Engineer: The target is an anti-sigma factor antagonist from Actinomycetota.

Target sequence: MKDRIAEFAFEREGDVLVAKLAGEIDGSNASELRVALAERFPSAASALVLDLSEVAYLDSAGIQLLFGLGRRLAARRQAIRLVVPEGALVRRVLELCAVEAVAPIDGDLGDSLRALASPSN

Starting minibinder: QRRERLIEFYFFFLEPRRDFTLYLSEDSVSLYIYDDGDEPSFRFLTDEDEIKEFFREAIERYLEEQ

Predicted starting complex, target first:
Amino acid sequence: MKDRIAEFAFEREGDVLVAKLAGEIDGSNASELRVALAERFPSAASALVLDLSEVAYLDSAGIQLLFGLGRRLAARRQAIRLVVPEGALVRRVLELCAVEAVAPIDGDLGDSLRALASPSN
Amino acid sequence: QRRERLIEFYFFFLEPRRDFTLYLSEDSVSLYIYDDGDEPSFRFLTDEDEIKEFFREAIERYLEEQ
């Protein structure tokens, strides 16, 4: 079964929402992802962690989604972090496109949660 | 036909008057920039640090223009 993006898995860690994605993100499903995240991300949450560790493919529509999310959350003073394993092709793409300017990239979920739990002063 | 044309990315959303196309293969990266200004021009970058800095600057402008 090789479908477009298949699943969201959501978990609350205090006032942080963790959304785990799996599959592929492209022009056929990026809008649905944006809507699903908007429906489940509370305005009162302090941060979103978007776990991309099981995302096998990301094209320009996926990059556009991430920039839009980063911009929107920054305007609301809500943080966003991405979980992308070292060595993944998706990680190289995100780094080349400077996605880190809108959403810091961590190697695993634990690092993201630690960073959000201990903001600088 | 090029099979190392692994990933093609179009970034017209960052700056409406500029088209950015990023090509990424296993061994190479390049960025093509079409600038539709007063005198249309085309630029070509192959240095990864230059490409990253270009995107960083474009994103800063994008974020300022809400």
């Amino acid at each position: 079964m090789k479908d477009r993006i298949a699943e969201f898995a959501f978990e609350r860690e205090g006032d942080v929402l963790v959304a785990k994605l799996a599959g592929e993100i492209d022009g056929s499903n990026a809008s649905e992802l944006r809507v699903a995240l908007a429906e489940r991300f509370p305005s009162a949450a302090s941060a979103l962690v978007l776990d991309l560790s099981e995302v096998a493919y990301l094209d320009s529509a996926g990059i556009q989604l991430l920039f839009g999310l980063g911009r929107r959350l920054a305007a609301r003073r809500q943080a966003i972090r991405l979980v992308v394993p070292e060595g993944a092709l998706v990680r190289r793409v995100l780094e080349l496109c400077a996605v880190e300017a809108v959403a810091p990239i961590d190697g695993d979920l634990g690092d993201s949660l630690r960073a959000l739990a201990s903001p600088s002063n | 036909q090029r099979r190392e044309r692994l990933i093609e990315f179009y970034f017209f959303f960052l700056e409406p008057r500029r088209d950015f196309t990023l090509y990424l293969s296993e061994d190479s990266v390049s960025l093509y920039i079409y600038d539709d200004g007063d005198e249309p021009s085309f630029r070509f970058l192959t240095d990864e640090d230059e490409i990253k800095e270009f995107f960083r600057e474009a994103i800063e402008r994008y974020l300022e223009e809400q």

Analyst: Every structure and effect we discuss comes from computation rather than measurement.

Engineer: What does mutating the binder's isoleucine 59 to tryptophan do?

Analyst: The predicted effect is neutral, so the parent sequence stays. Ile59, in the binder's helix, lies against target Phe67 and Ala101. The larger tryptophan keeps Phe67 and trades Ala101 for Ile63 and Gln64.

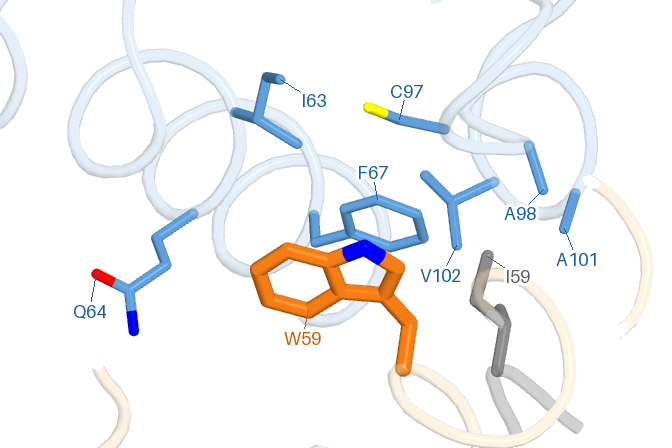
Isoleucine 59 to tryptophan near target Ile63, Gln64 and Phe67, with the old side chain gray, the new orange and target residues blue. In every panel, a dashed line is a polar contact in that particular model; the description keeps to bonds found in a majority of the models.

Engineer: And phenylalanine 9 to tyrosine with phenylalanine 55 to aspartate?

Analyst: The predicted effect is strongly negative. In the parent sequence, Phe9 on the first strand meets target Asp59, Ile63 and Val93, while helical Phe55 covers target Cys97. The mutant has no reliable placement. Burying a hydroxyl or a charge could be costly, but the mutations aren't separated.

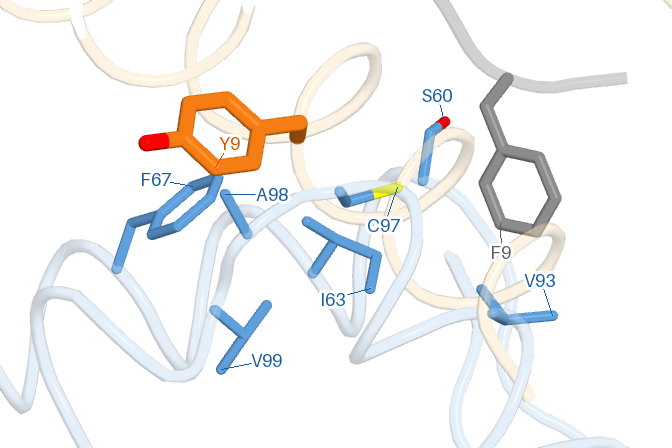
Phenylalanine 9 to tyrosine, overlaid on the parent pose, near target Ser60, Ile63 and Val93.

Engineer: What about glutamate 48 to aspartate plus leucine 63 to tryptophan?

Analyst: This pair has a negative predicted effect. Binder Glu48 forms a salt bridge with target Arg92 and touches Leu96; binder Leu63 meets target Arg71 and Val102. Aspartate may be too short or tryptophan too bulky, though the new pose is too uncertain to tell.

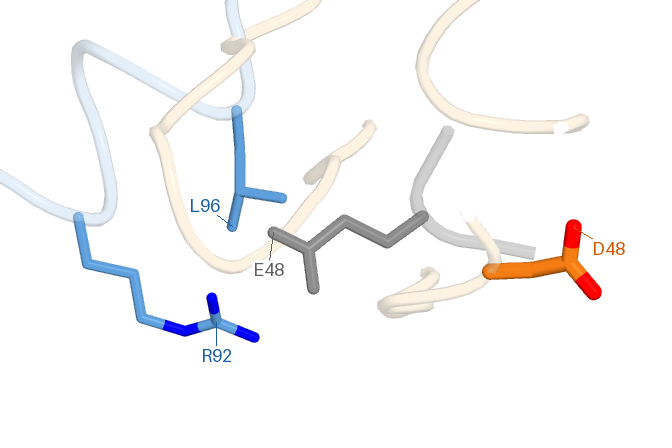
Glutamate 48 to aspartate, overlaid on the parent pose, beside target Arg92 and Leu96.

Engineer: Glutamate 65 to aspartate?

Analyst: The prediction is essentially unchanged, and the mutation isn't kept. Near the end of the binder's helix, Glu65 only grazes target Arg71, so aspartate probably gives up little by making no lasting contact.

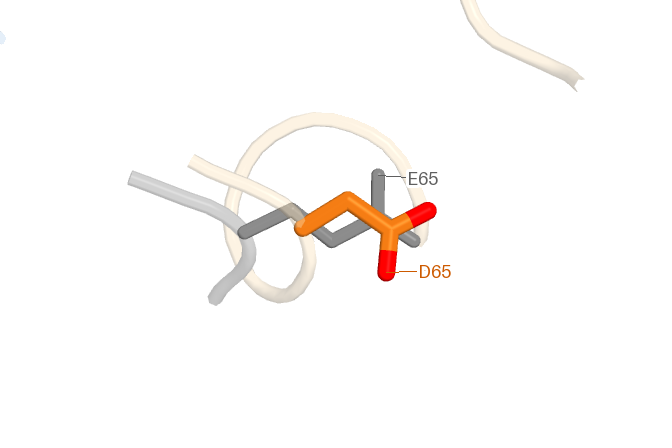
Glutamate 65 to aspartate, with no target residue close enough to show.

Engineer: How does arginine 5 to methionine with serine 28 to glutamate fare?

Analyst: The predicted effect is positive, and this design becomes the parent sequence. Neither original residue holds a contact. Now Met5, on the first strand, nestles against target Tyr57, Leu89 and Val90, while the loop residue Glu28 brushes target Arg92. The binder shifts, its Arg2 gaining a salt bridge to target Glu24 as Phe9 and Phe11 lose some packing. Covering a hydrophobic patch plausibly helps, although neither mutation is tested alone.

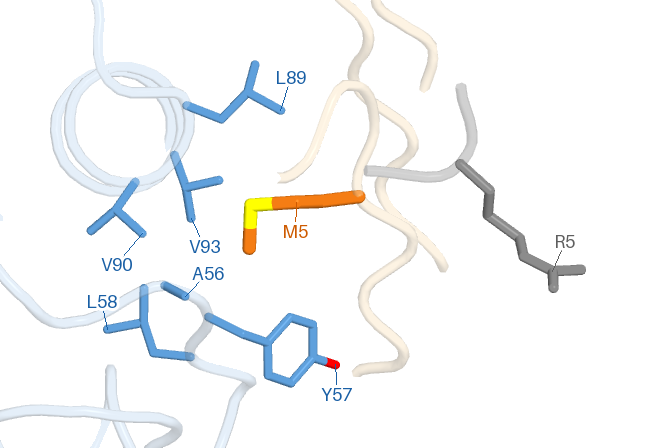
Arginine 5 to methionine near target Tyr57, Leu89 and Val90, with the old binder overlaid on the new pose.

Engineer: What happens with isoleucine 7 to tyrosine?

Analyst: Its predicted effect is neutral, so Ile7 remains. Tyrosine keeps this strand position's contacts with target Asp59 and Val93, adding Ile63 and a hydrogen bond to the Leu58 backbone. Losses elsewhere, including binder Met5 against target Val90, may offset the gains.

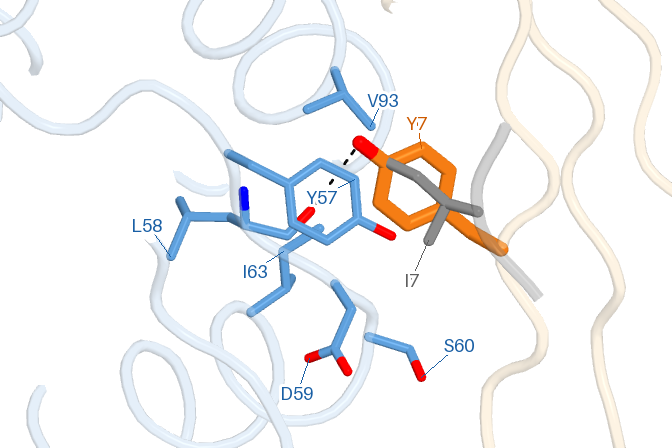
Isoleucine 7 to tyrosine among target Leu58, Asp59, Ile63 and Val93.

Engineer: And arginine 2 to tyrosine together with phenylalanine 12 to tyrosine?

Analyst: Here the predicted effect is negative. Both are binder loop positions. Tyr2 loses arginine's salt bridge with target Glu24 and its packing against Tyr57. Tyr12 gains a hydrogen bond to target Gln64 but leaves Ile63. The lost charge pair is one plausible cause.

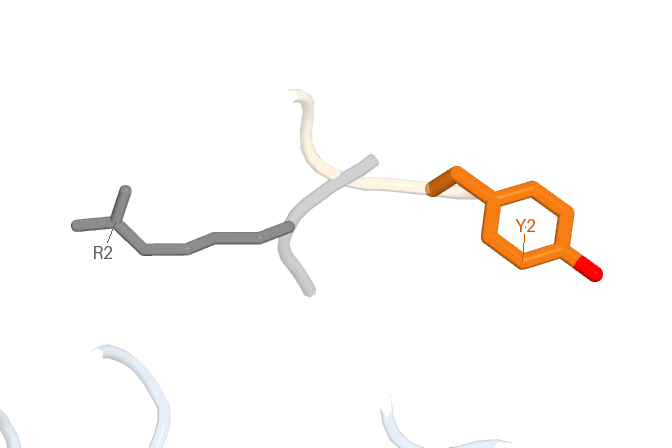
Arginine 2 to tyrosine, with the old binder overlaid on the new pose and no target residue close enough to show.

Engineer: Isoleucine 7 to leucine with isoleucine 59 to phenylalanine?

Analyst: The predicted effect comes out negative. Binder Leu7 still meets target Asp59 and Val93, and binder Phe59 still meets target Phe67, so their own contacts don't explain it. Elsewhere, binder Met5 loses target Val90 and binder Leu63 loses target Val102.

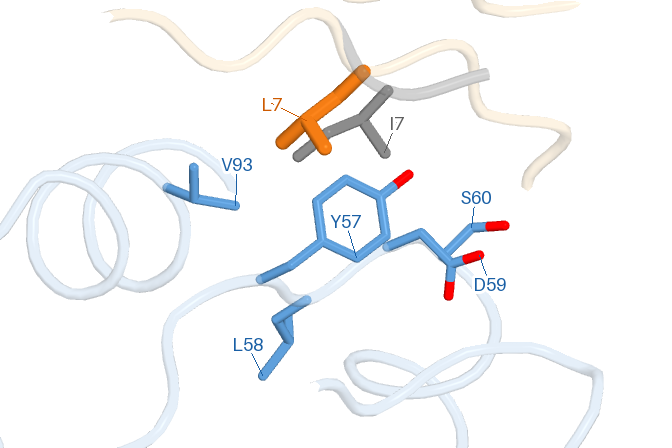
Isoleucine 7 to leucine near target Asp59 and Val93.

Engineer: What does leucine 6 to phenylalanine change?

Analyst: Little: the predicted effect is neutral, and Leu6 stays. This strand residue hydrogen-bonds to target Tyr57 through its backbone, which phenylalanine can do equally well.

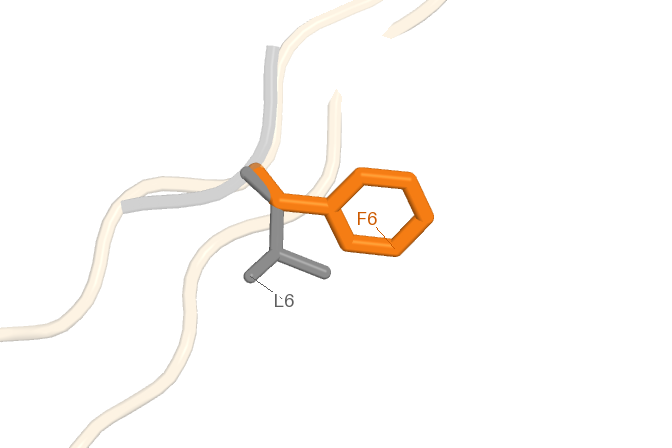
Leucine 6 to phenylalanine, with no target residue close enough to show.

Engineer: How about phenylalanine 12 to valine and arginine 56 to phenylalanine?

Analyst: Together they have a negative predicted effect. Binder Phe12 rests on target Ile63 and Gln64, whereas the smaller valine scarcely reaches Gln64. Helix position 56 only skims target Ala98 with either residue, so lost packing may go uncompensated.

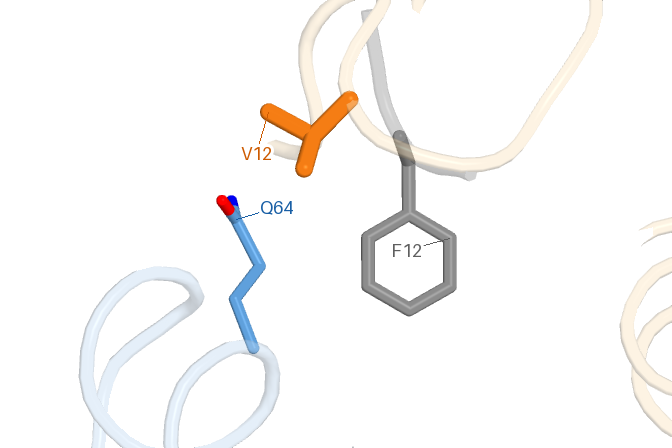
Phenylalanine 12 to valine near target Gln64, with the old binder overlaid on the new pose.

Engineer: Tyrosine 10 to phenylalanine plus glutamate 48 to phenylalanine?

Analyst: The predicted effect is negative. In the parent sequence, Tyr10 grazes target Ser60 and Glu48 leans on target Leu96. The mutant cannot be placed reliably. Removing an acid near target Arg92 might matter, but so might the lost hydroxyl.

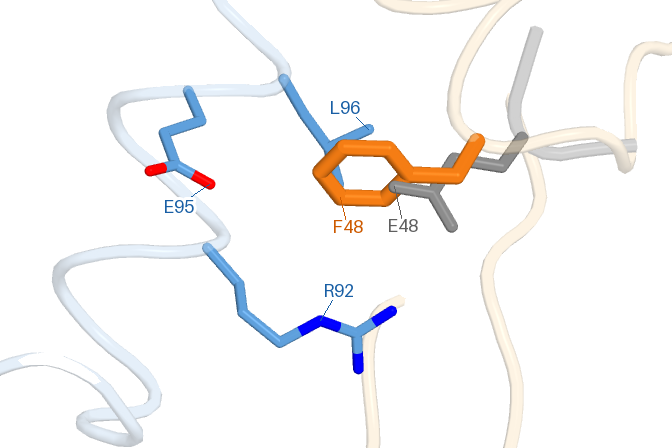
Glutamate 48 to phenylalanine near target Arg92, Glu95 and Leu96.

Engineer: And phenylalanine 9 to leucine with leucine 63 to glycine?

Analyst: That gives a negative predicted effect. Binder Phe9 covers target Ser60 and Ile63, and binder Leu63 meets target Arg71 and Val102; the mutant's pose is uncertain. Both mutations remove hydrophobic bulk, and glycine can also loosen a helix.

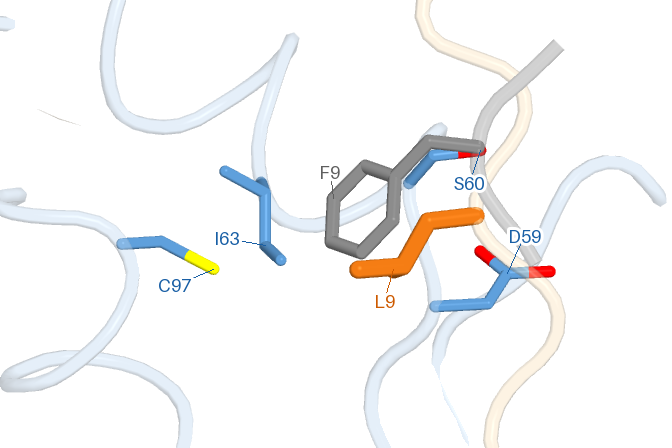
Phenylalanine 9 to leucine near target Ser60 and Ile63.

Engineer: What about leucine 24 to valine?

Analyst: The predicted effect is positive, making this the parent sequence. On the binder's second strand, valine keeps leucine's contacts with target Arg92, Val93 and Leu96 and adds Leu89. Binder Glu26 gains a backbone hydrogen bond to Arg92, and binder Val29 reaches Arg92 and Leu96. A shorter side chain may let the sheet settle closer to this target helix.

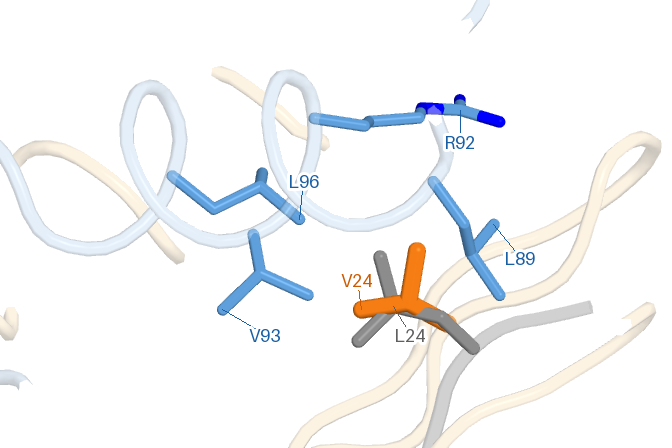
Leucine 24 to valine against target Leu89, Arg92, Val93 and Leu96.

Engineer: Isoleucine 7 to leucine with isoleucine 59 to methionine?

Analyst: This design has a positive predicted effect, and both mutations carry forward. Binder Leu7 holds target Asp59 and Val93 while losing Ser60 and Ile63. Binder Met59 adds target Gln64 to Phe67, and binder Leu63 now reaches Phe67 too. Flexible methionine may fit better than the phenylalanine paired with Leu7 earlier, but the parent sequence also differs, so credit is uncertain.

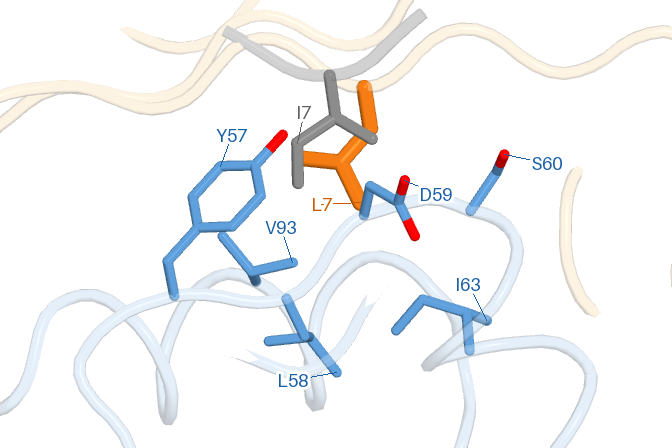
Isoleucine 7 to leucine near target Asp59, Ser60, Ile63 and Val93.

Engineer: What does methionine 5 to phenylalanine do?

Analyst: Its predicted effect is positive, and Phe5 joins the parent sequence. The ring retains target Tyr57, Leu89, Val90 and Val93, dropping Leu58. Binder Leu6 regains its backbone hydrogen bond to Tyr57, and binder Val24 regains Leu89. A rigid aromatic may fill this hydrophobic patch better and steady the strand.

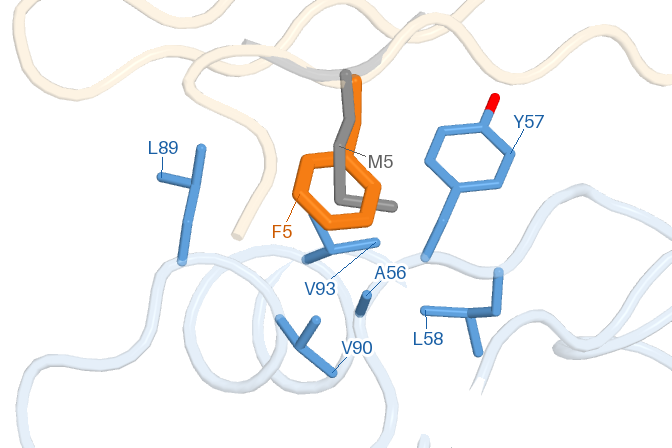
Methionine 5 to phenylalanine among target Tyr57, Leu89, Val90 and Val93.

Engineer: And phenylalanine 5 to methionine with leucine 63 to tyrosine?

Analyst: The predicted effect is large and negative. Met5 recovers target Leu58, but the binder's Leu6 hydrogen bond and Val24 contact with Leu89 disappear. Binder Tyr63 keeps target Phe67 and Arg71, exchanging a backbone hydrogen bond with Arg71 for bonds to the Gln64 and Gly68 backbones. Undoing Phe5 probably explains part of the drop, and tyrosine may add to it.

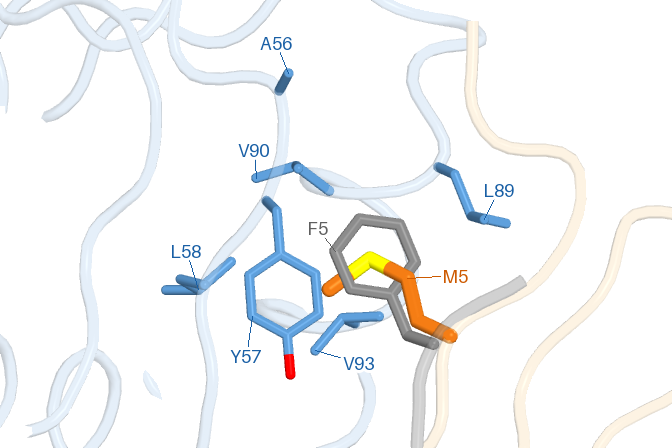
Phenylalanine 5 to methionine near target Tyr57, Leu58, Leu89 and Val90.

Engineer: How does leucine 6 to lysine with tyrosine 62 to aspartate fare?

Analyst: A strongly negative effect is predicted. Binder Lys6 preserves the backbone bond to target Tyr57, but Asp62 in the binder's helix loses tyrosine's packing against target Gln64. Nearby, binder Met59 leaves Gln64 and Leu63 leaves target Phe67. That suggests a loosened helix end, without clearing the lysine.

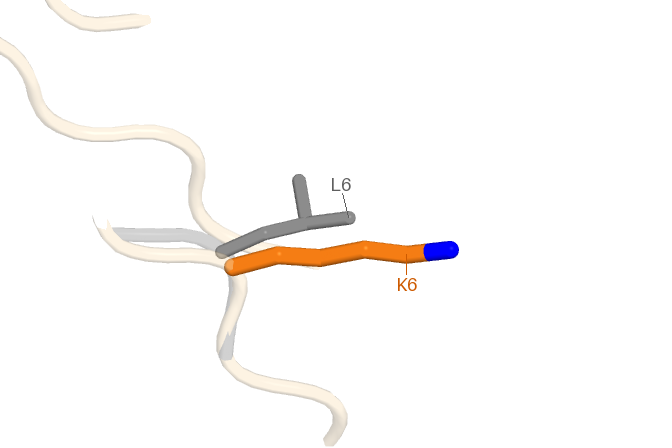
Leucine 6 to lysine, with no target residue close enough to show.

Engineer: Isoleucine 51 to glutamate?

Analyst: The predicted effect is strongly negative. Ile51 in the binder's helix sits against target Leu96, and with glutamate no dependable pose emerges. A charge probably suits this hydrophobic contact poorly, and might also disturb the binder's core.

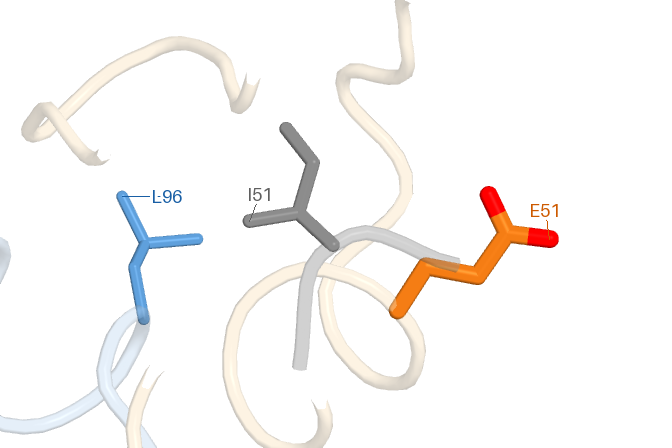
Isoleucine 51 to glutamate, overlaid on the parent pose, beside target Leu96.

Engineer: Which design is best overall?

Analyst: The one carrying Phe5, Leu7, Val24, Glu28 and Met59. It is predicted to be far better than the start, with a confidently modelled interface.

Final sequence: QRREFLLEFYFFFLEPRRDFTLYVSEDEVSLYIYDDGDEPSFRFLTDEDEIKEFFREAMERYLEEQ

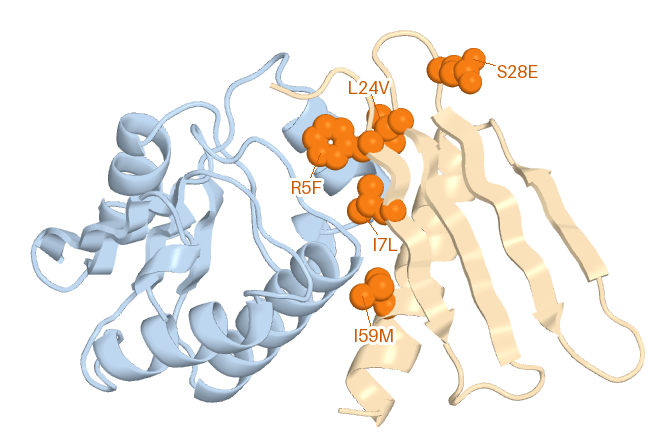
The final complex, with the target pale blue, the binder pale orange and side chains that differ from the start as orange spheres.

Engineer: So what does this target want from a binder?

Analyst: The predictions favor a strand with backbone hydrogen bonds from binder positions 6 and 8 to target Tyr57 and Ser60. It carries an aromatic at 5 for the target's Tyr57, Leu89 and Val90 patch, with hydrophobic Leu7 and Phe9 over target Ile63. Compact valine suits binder position 24, and it shares target Leu96 with hydrophobic Ile51, while binder Phe55 covers target Cys97. Binder Met59, Tyr62 and Leu63 cover target Gln64, Phe67 and Arg71. At the edges, binder Arg2 and Glu48 pair with target Glu24 and Arg92.

The predictions argue against an acid at binder position 51. With less certainty, because those mutations come in pairs, they also disfavor acids at 55 or 62, shrinking Phe12, and replacing Arg2, Phe9, Glu48 or Leu63. Extra bulk or an added hydrogen bond does not by itself promise a predicted gain.